Student: The target is an ABC transporter ATP-binding protein from Kaistia: MGATASADRDSLPEVTSETGGRLSVVTRPSAEGFNPLDLMAASLSSCIVLSVQIAARGEGWLDQIDRVNVRVIPEKADEAPSRVARFVTTVTIDGPLDAAKKAQLIEAAETICTVSNTLRAGAEIEAG

The starting nanobody is: QVQLVESGGGLVQPGGSLRLSCAASGSISGFFSTGWYRQAPGEQRESVASMGMLGTTYYADSVKGRFTISRDNAKNTVALQMNSLKPEDTAVYYCHALYLSPFGEKNYWGQGTQVTVSS

Predicted structure:
């Protein structure tokens, strides 16, 4: 588990994971592709999807779900240092599962999602 | 991490009742499942009853209608009310909890409590 990013002097970063994943990074918010804040949003949104699926499987409700949709928009802080102040999440569940159970799954996912838990608690960054 | 401690086992006559309790050393409200397994001598450990994170219950066919699982998240306890006990219910009963996240899973087991149904 882990990732390495590298770039030649004139190139944008290429990222590889310890398990063989690859992606390219862009710098501009309007450029097609993933910038570093998009990668934070991708991490959070995908983790929430998986967490909803875990909760649903534990209750035996997974067959009543057609799709889990998660949108995450990072909002930058107004003051220095440059950081994300808030992630705005929108979670919707398509399928015949009744609305009250869908709401329960979304709430349960908040306690399951490792990325969400990490962002809320804050993690140390230690130079090696 | 989380330690599970069972209580309430003992010797009981056929048709009798027992209530098992499992105390957790920490919060179990976020666990994928909590419940009870049992193992008779020479047998494989089998699931008896479990409860999902949101309260959905599951029972082995052999105990349906006789056993009731309950959970108190505020007290971090899981209980198994066992009614109409039969000699085939004789086993060591284990509290079990499963924590499941996108990063993996962790199983927690108690030490077990003996239930003996005999005249």
């Amino acid at each position: 588990m882990g990732a390495t990013a590298s770039a030649d002097r004139d190139s944008l970063p290429e990222v590889t994971s310890e398990t063989g994943g690859r992606l390219s990074v862009v710098t501009r918010p309007s450029a097609e592709g993933f910038n570093p804040l998009d990668l934070m949003a991708a991490s959070l949104s995908s983790c929430i999807v998986l967490s909803v699926q875990i909760a649903a499987r534990g209750e035996g409700w997974l067959d009543q779900i057609d799709r889990v949709n998660v949108r995450v928009i990072p909002e930058k802080a107004d003051e220095a240092p440059s950081r994300v102040a808030r992630f705005v999440t929108t979670v919707t569940i398509d399928g015949p599962l009744d609305a009250a159970k869908k709401a329960q799954l979304i709430e349960a996912a908040e306690t399951i999602c490792t990325v969400s838990n990490t962002l809320r608690a804050g993690a140390e960054i230690e130079a090696g | 991490q989380v330690q599970l401690v069972e209580s309430g086992g003992g010797l009981v006559q056929p048709g009798g009742s027992l209530r098992l309790s499992c105390a957790a050393s920490g919060s179990i409200s976020g666990f994928f499942s909590t419940g009870w397994y049992r193992q008779a001598p020479g047998e494989q450990r089998e699931s008896v009853a479990s409860m999902g994170m949101l309260g959905t219950t599951y029972y082995a066919d052999s105990v349906k209608g006789r056993f009731t699982i309950s959970r108190d998240n505020a007290k971090n306890t899981v209980a198994l009310q066992m009614n109409s006990l039969k000699p085939e219910d004789t086993a060591v009963y284990y509290c079990h909890a499963l924590y499941l996240s996108p990063f993996g899973e962790k199983n927690y087991w108690g030490q077990g409590t003996q239930v003996t149904v005999s005249s």

Tutor: All structures and binding effects here are predictions, so experiments might show something different.

Student: Numbering each chain sequentially, what do the binder replacements G55R and Y58W do?

Tutor: Binder Gly55 grazes target Glu59, while binder Tyr58 hydrogen-bonds to the target backbone at Gly58, Glu59 and Gly60. Predicted affinity decreases. No reliable pose emerges, but losing glycine's flexibility or tyrosine's hydroxyl could be responsible.

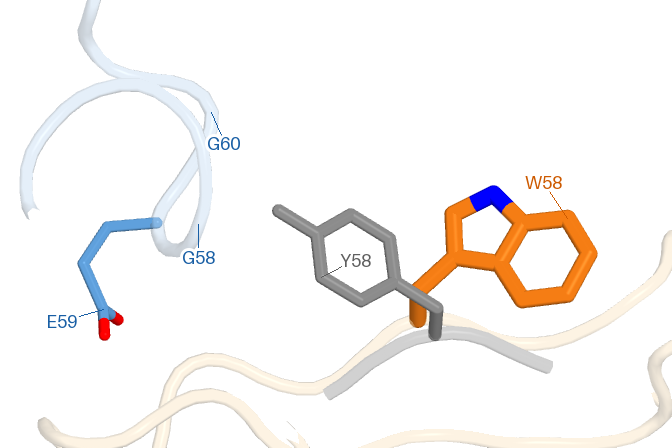
Y58W is shown with the old side chain gray, the new one orange, and target Gly58, Glu59 and Gly60 blue. In every panel, a dashed line is a polar contact in that particular model; the description keeps to bonds found in a majority of the models.

Student: What about L100F with S101L?

Tutor: Binder Leu100 rests against target Ile54, and Ser101 brushes target Ile54, Ile112 and Thr114. The pair is expected to hurt greatly. The new contacts are uncertain, though the larger side chains may crowd this surface.

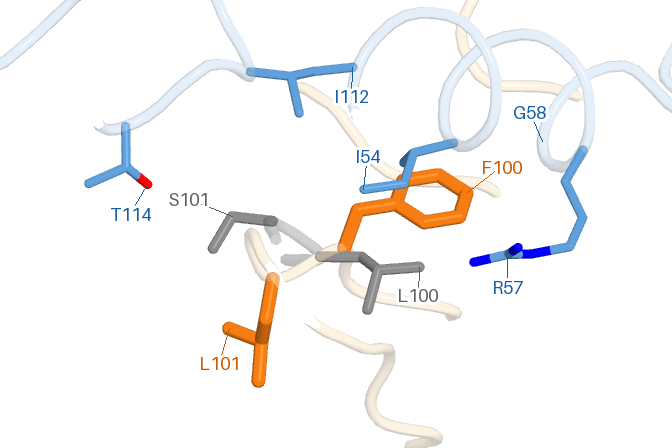
L100F and S101L appear with target Ile54, Ile112 and Thr114.

Student: And L54M with G55F?

Tutor: Binder Leu54 lies against target Glu59, Trp61 and Gln104, and its backbone hydrogen-bonds to Glu59, which Gly55 grazes. Predicted affinity decreases sharply. Without a dependable pose, a disturbed fit of this CDR2 loop is only a guess.

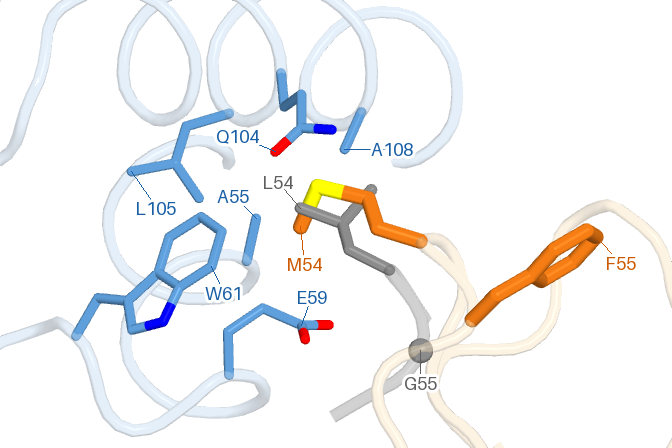
L54M and G55F appear with target Glu59, Trp61 and Gln104.

Student: How do G52P and G55L fare?

Tutor: Both binder glycines lightly touch target Glu59, and Gly52 also brushes target Gly58. These replacements are expected to reduce affinity greatly. The pose is unresolved; proline and leucine may restrict backbone shapes that glycine allows.

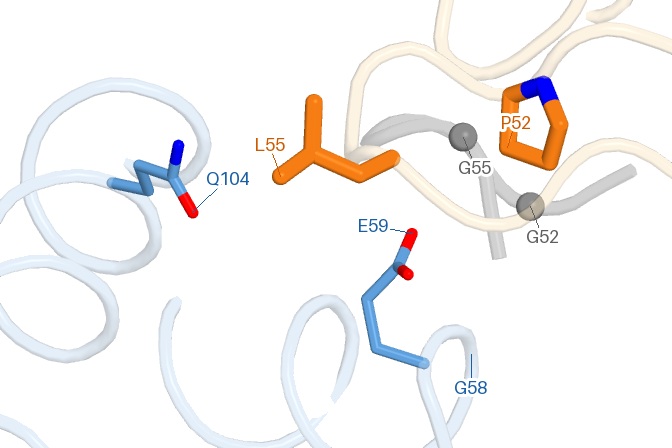
G52P and G55L are shown with target Gly58, Glu59 and Gln104.

Student: What if F32L accompanies G55R?

Tutor: Binder Phe32, in CDR1, sits against target Ile54, Arg57 and Gly58, while Gly55 skims target Glu59. This round is expected to hurt. It gives no trustworthy contacts, but every pair replacing Gly55 has lost ground, suggesting that glycine suits the loop.

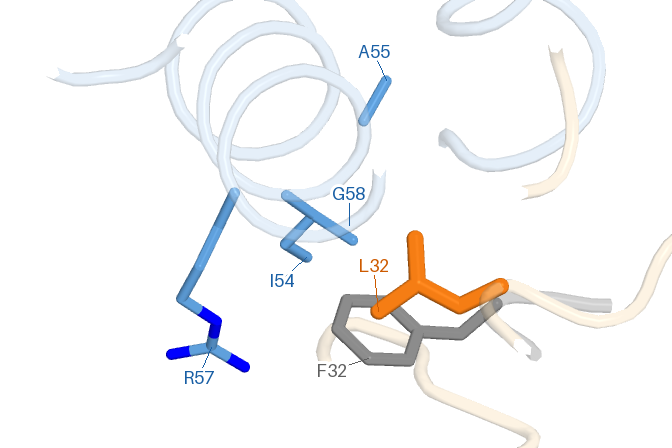
F32L is shown with target Ile54, Arg57 and Gly58.

Student: What happens with G52N and S101W?

Tutor: Binder Gly52 has faint contact with target Gly58 and Glu59, as Ser101 does with target Ile54, Ile112 and Thr114. Predicted affinity decreases steeply, and no clear pose emerges. A lightly touching residue may still have little room to grow.

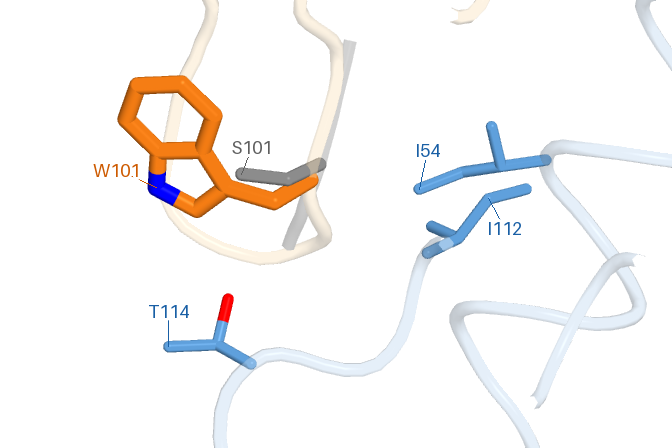
S101W appears with target Ile54, Ile112 and Thr114.

Student: And F32T with M53R?

Tutor: Binder Phe32 covers target Ile54, Arg57 and Gly58. Met53 meets target Ala108 and Ile112, and its backbone hydrogen-bonds to target Glu59. Predicted affinity is essentially unchanged, so the starting design remains the current lead. Thr32 only grazes Ile54 and Gly58, while Arg53 keeps the backbone bond and Ile112 contact, perhaps using its long hydrocarbon stem. The reduced packing does not explain the tie.

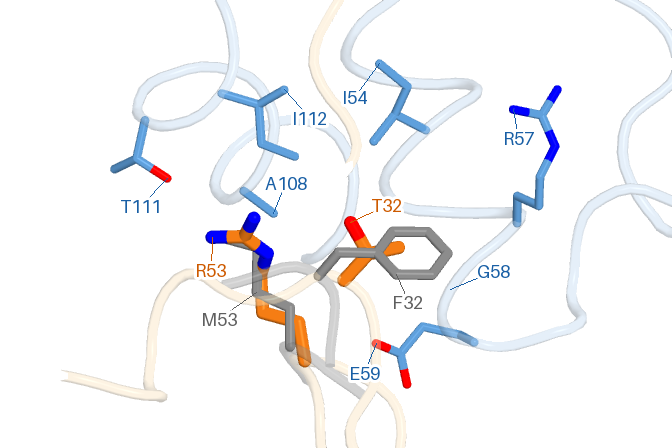
F32T and M53R appear with target Ile54, Gly58, Glu59 and Ile112.

Student: What do Y99F and S101Q do?

Tutor: In the binder's CDR3, Tyr99 skims target Thr111, and Ser101 skims target Ile54, Ile112 and Thr114. The pair is expected to reduce affinity. Its pose is uncertain, so either lost hydroxyl or glutamine's length could matter.

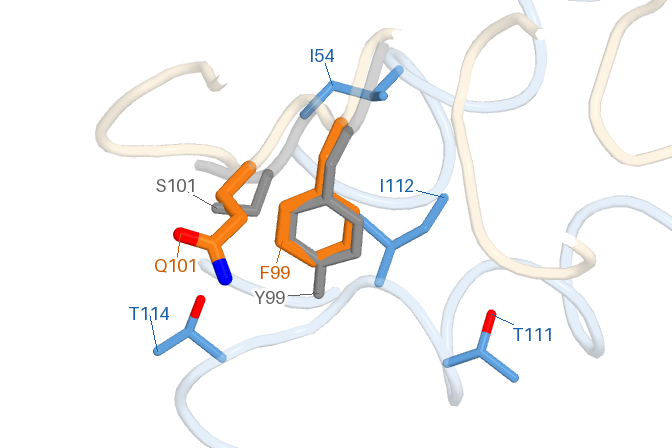
Y99F and S101Q are shown with target Ile54, Thr111, Ile112 and Thr114.

Student: How about F32Y with L100V?

Tutor: Binder Phe32 and Leu100 both lean on target Ile54, with Phe32 also reaching target Arg57 and Gly58. Predicted affinity increases, and both replacements enter the current lead. Tyr32 and Val100 keep the same partners. A retained ring beside a compact hydrophobic residue may fit better, but neither can be credited alone.

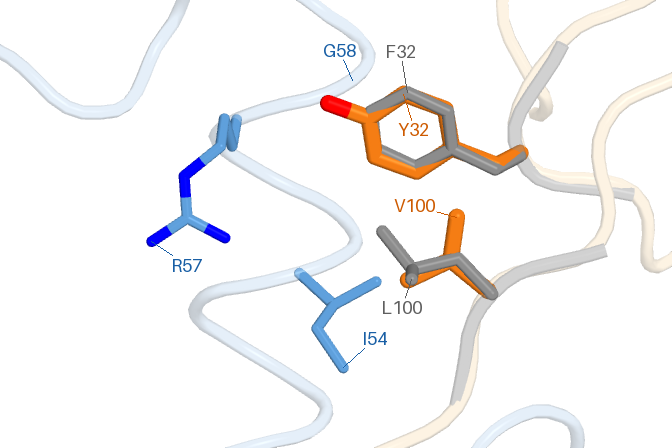
F32Y and L100V appear with target Ile54, Arg57 and Gly58.

Student: What follows from M53Y and V100M?

Tutor: Binder Met53 contacts target Ala108 and Ile112 and bonds through its backbone to target Glu59; Val100 meets target Ile54. This round is expected to hurt greatly. Tyr53 and Met100 preserve those contacts, which leaves the loss unexplained, though extra bulk might strain the fit.

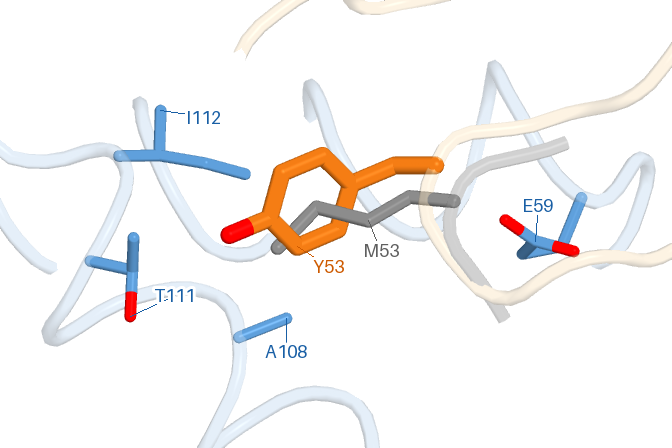
M53Y is shown with target Glu59, Ala108 and Ile112.

Student: And Y32I with Y99A?

Tutor: Binder Tyr32 rests on target Ile54, Arg57 and Gly58, while Tyr99 now has no persistent target contact. Predicted affinity decreases. Ile32 keeps Ile54 and Gly58 but loses Arg57. Elsewhere, binder Leu54 gains contact with target Leu105, and binder Glu105 forms a salt bridge with target Arg57. These gains apparently cannot offset removing the two rings.

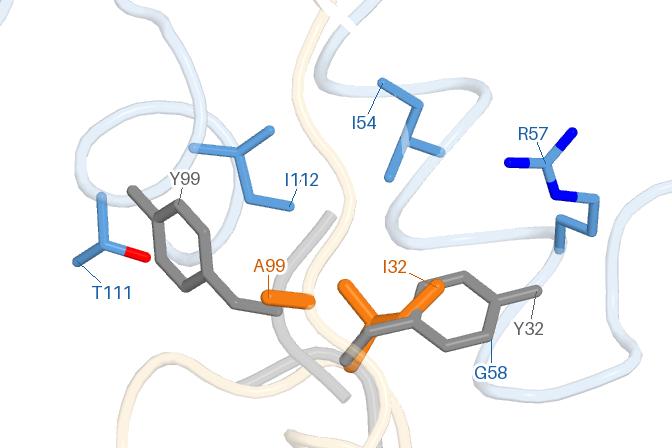
Y32I and Y99A appear with target Ile54, Arg57, Gly58 and Thr111.

Student: What about M53W with S101V?

Tutor: Binder Met53 lies against target Ala108 and Ile112, with its backbone bonded to target Glu59; Ser101 brushes target Ile54, Ile112 and Thr114. The pair is expected to reduce affinity sharply. No reliable pose emerges, but tryptophan may be too large, or serine's hydroxyl may be missed.

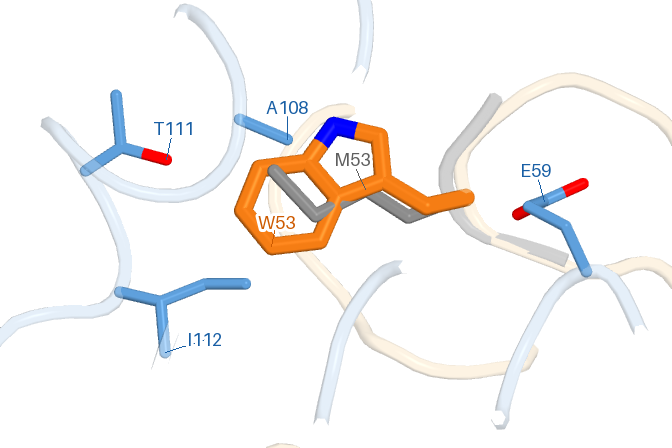
M53W is shown with target Glu59, Ala108 and Ile112.

Student: How do S101T and G104E fare?

Tutor: Binder Ser101 lightly touches target Ile54, Ile112 and Thr114, whereas Gly104 has no stable target partner. The pair is expected to help, and both join the current lead. Thr101 keeps those light contacts and Glu104 gains no lasting ones, so the contacts do not explain the improvement.

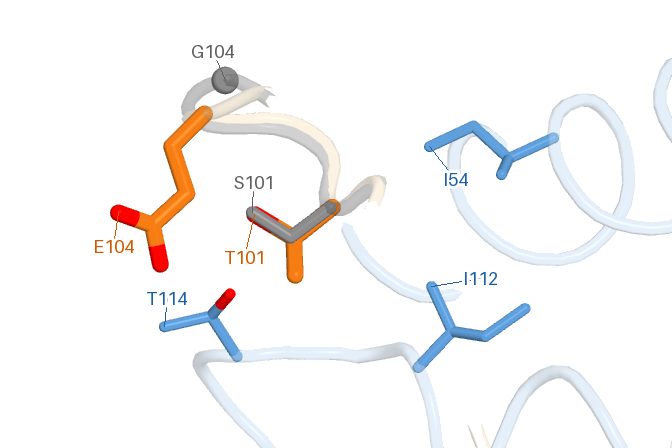
S101T and G104E appear with target Ile54, Ile112 and Thr114.

Student: What happens with T101Y and F103K?

Tutor: Binder Thr101 grazes target Ile54, Ile112 and Thr114, and Phe103 presses against that same threonine. Predicted affinity decreases greatly. The new contacts are uncertain; tyrosine may crowd the site, while charged lysine may substitute poorly for a nonpolar ring.

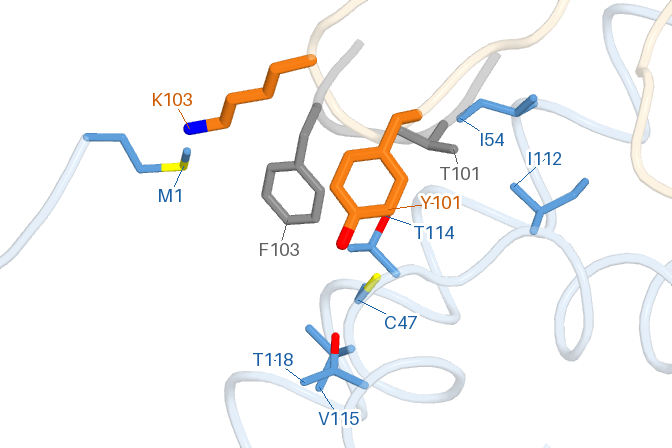
T101Y and F103K are overlaid on the earlier design's pose, with target Ile54, Ile112 and Thr114.

Student: And G52A with Y58R?

Tutor: Binder Gly52 skims target Gly58 and Glu59, and Tyr58 no longer contacts the target consistently in the current lead. The pair is expected to enhance affinity, and both are kept. Ala52 settles against target Glu59, while binder Arg58 and Tyr32 gain hydrogen bonds to the backbone of target Gly58. A methyl group may fill a small gap as arginine reaches a backbone oxygen, though their contributions cannot be separated.

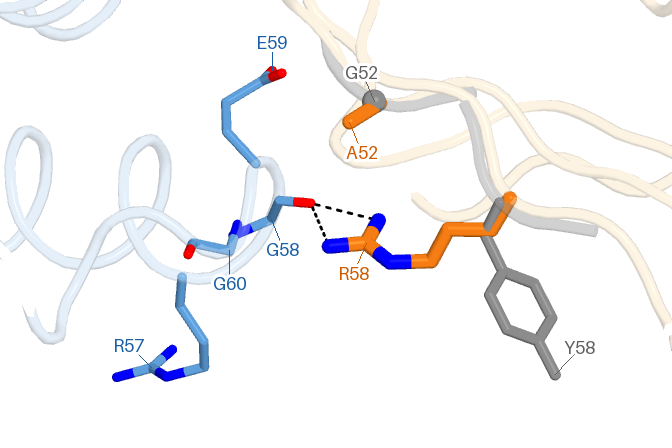
G52A and Y58R appear with target Arg57, Gly58, Glu59 and Gly60.

Student: Which design is best overall?

Tutor: The one carrying F32Y, G52A, Y58R, L100V, S101T and G104E. Its predicted affinity is far above the start's, and its interface is confidently modelled: QVQLVESGGGLVQPGGSLRLSCAASGSISGFYSTGWYRQAPGEQRESVASMAMLGTTRYADSVKGRFTISRDNAKNTVALQMNSLKPEDTAVYYCHALYVTPFEEKNYWGQGTQVTVSS

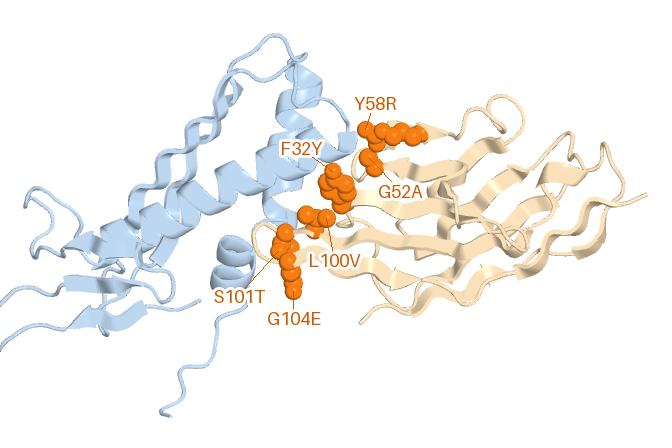
The final complex shows the target in pale blue and the binder in pale orange, with side chains that differ from the start as orange spheres.

Student: What does this target want from a binder?

Tutor: The predictions favor hydrogen bonds around target Gly58 and Glu59. Binder Tyr32 and Arg58 bond to the Gly58 backbone, while the backbones of binder Met53, Leu54 and Thr56, plus Thr56's hydroxyl, engage Glu59.

They also favor nonpolar packing nearby: binder Tyr32, Val100 and Pro102 on target Ile54, Pro102 on target Leu50, and Phe103 on target Thr114. Flexible Met53 suits target Ala108 and Ile112, and Leu54 suits target Trp61 and Gln104.

Elsewhere in the binder, they favor alanine at 52, glycine at 55 and a small hydroxyl-bearing residue at 101. They argue against aromatic rings at 53, phenylalanine or methionine at 100, and bulk at 55 or 101. Because every round pairs two replacements, these single-position preferences remain inferences.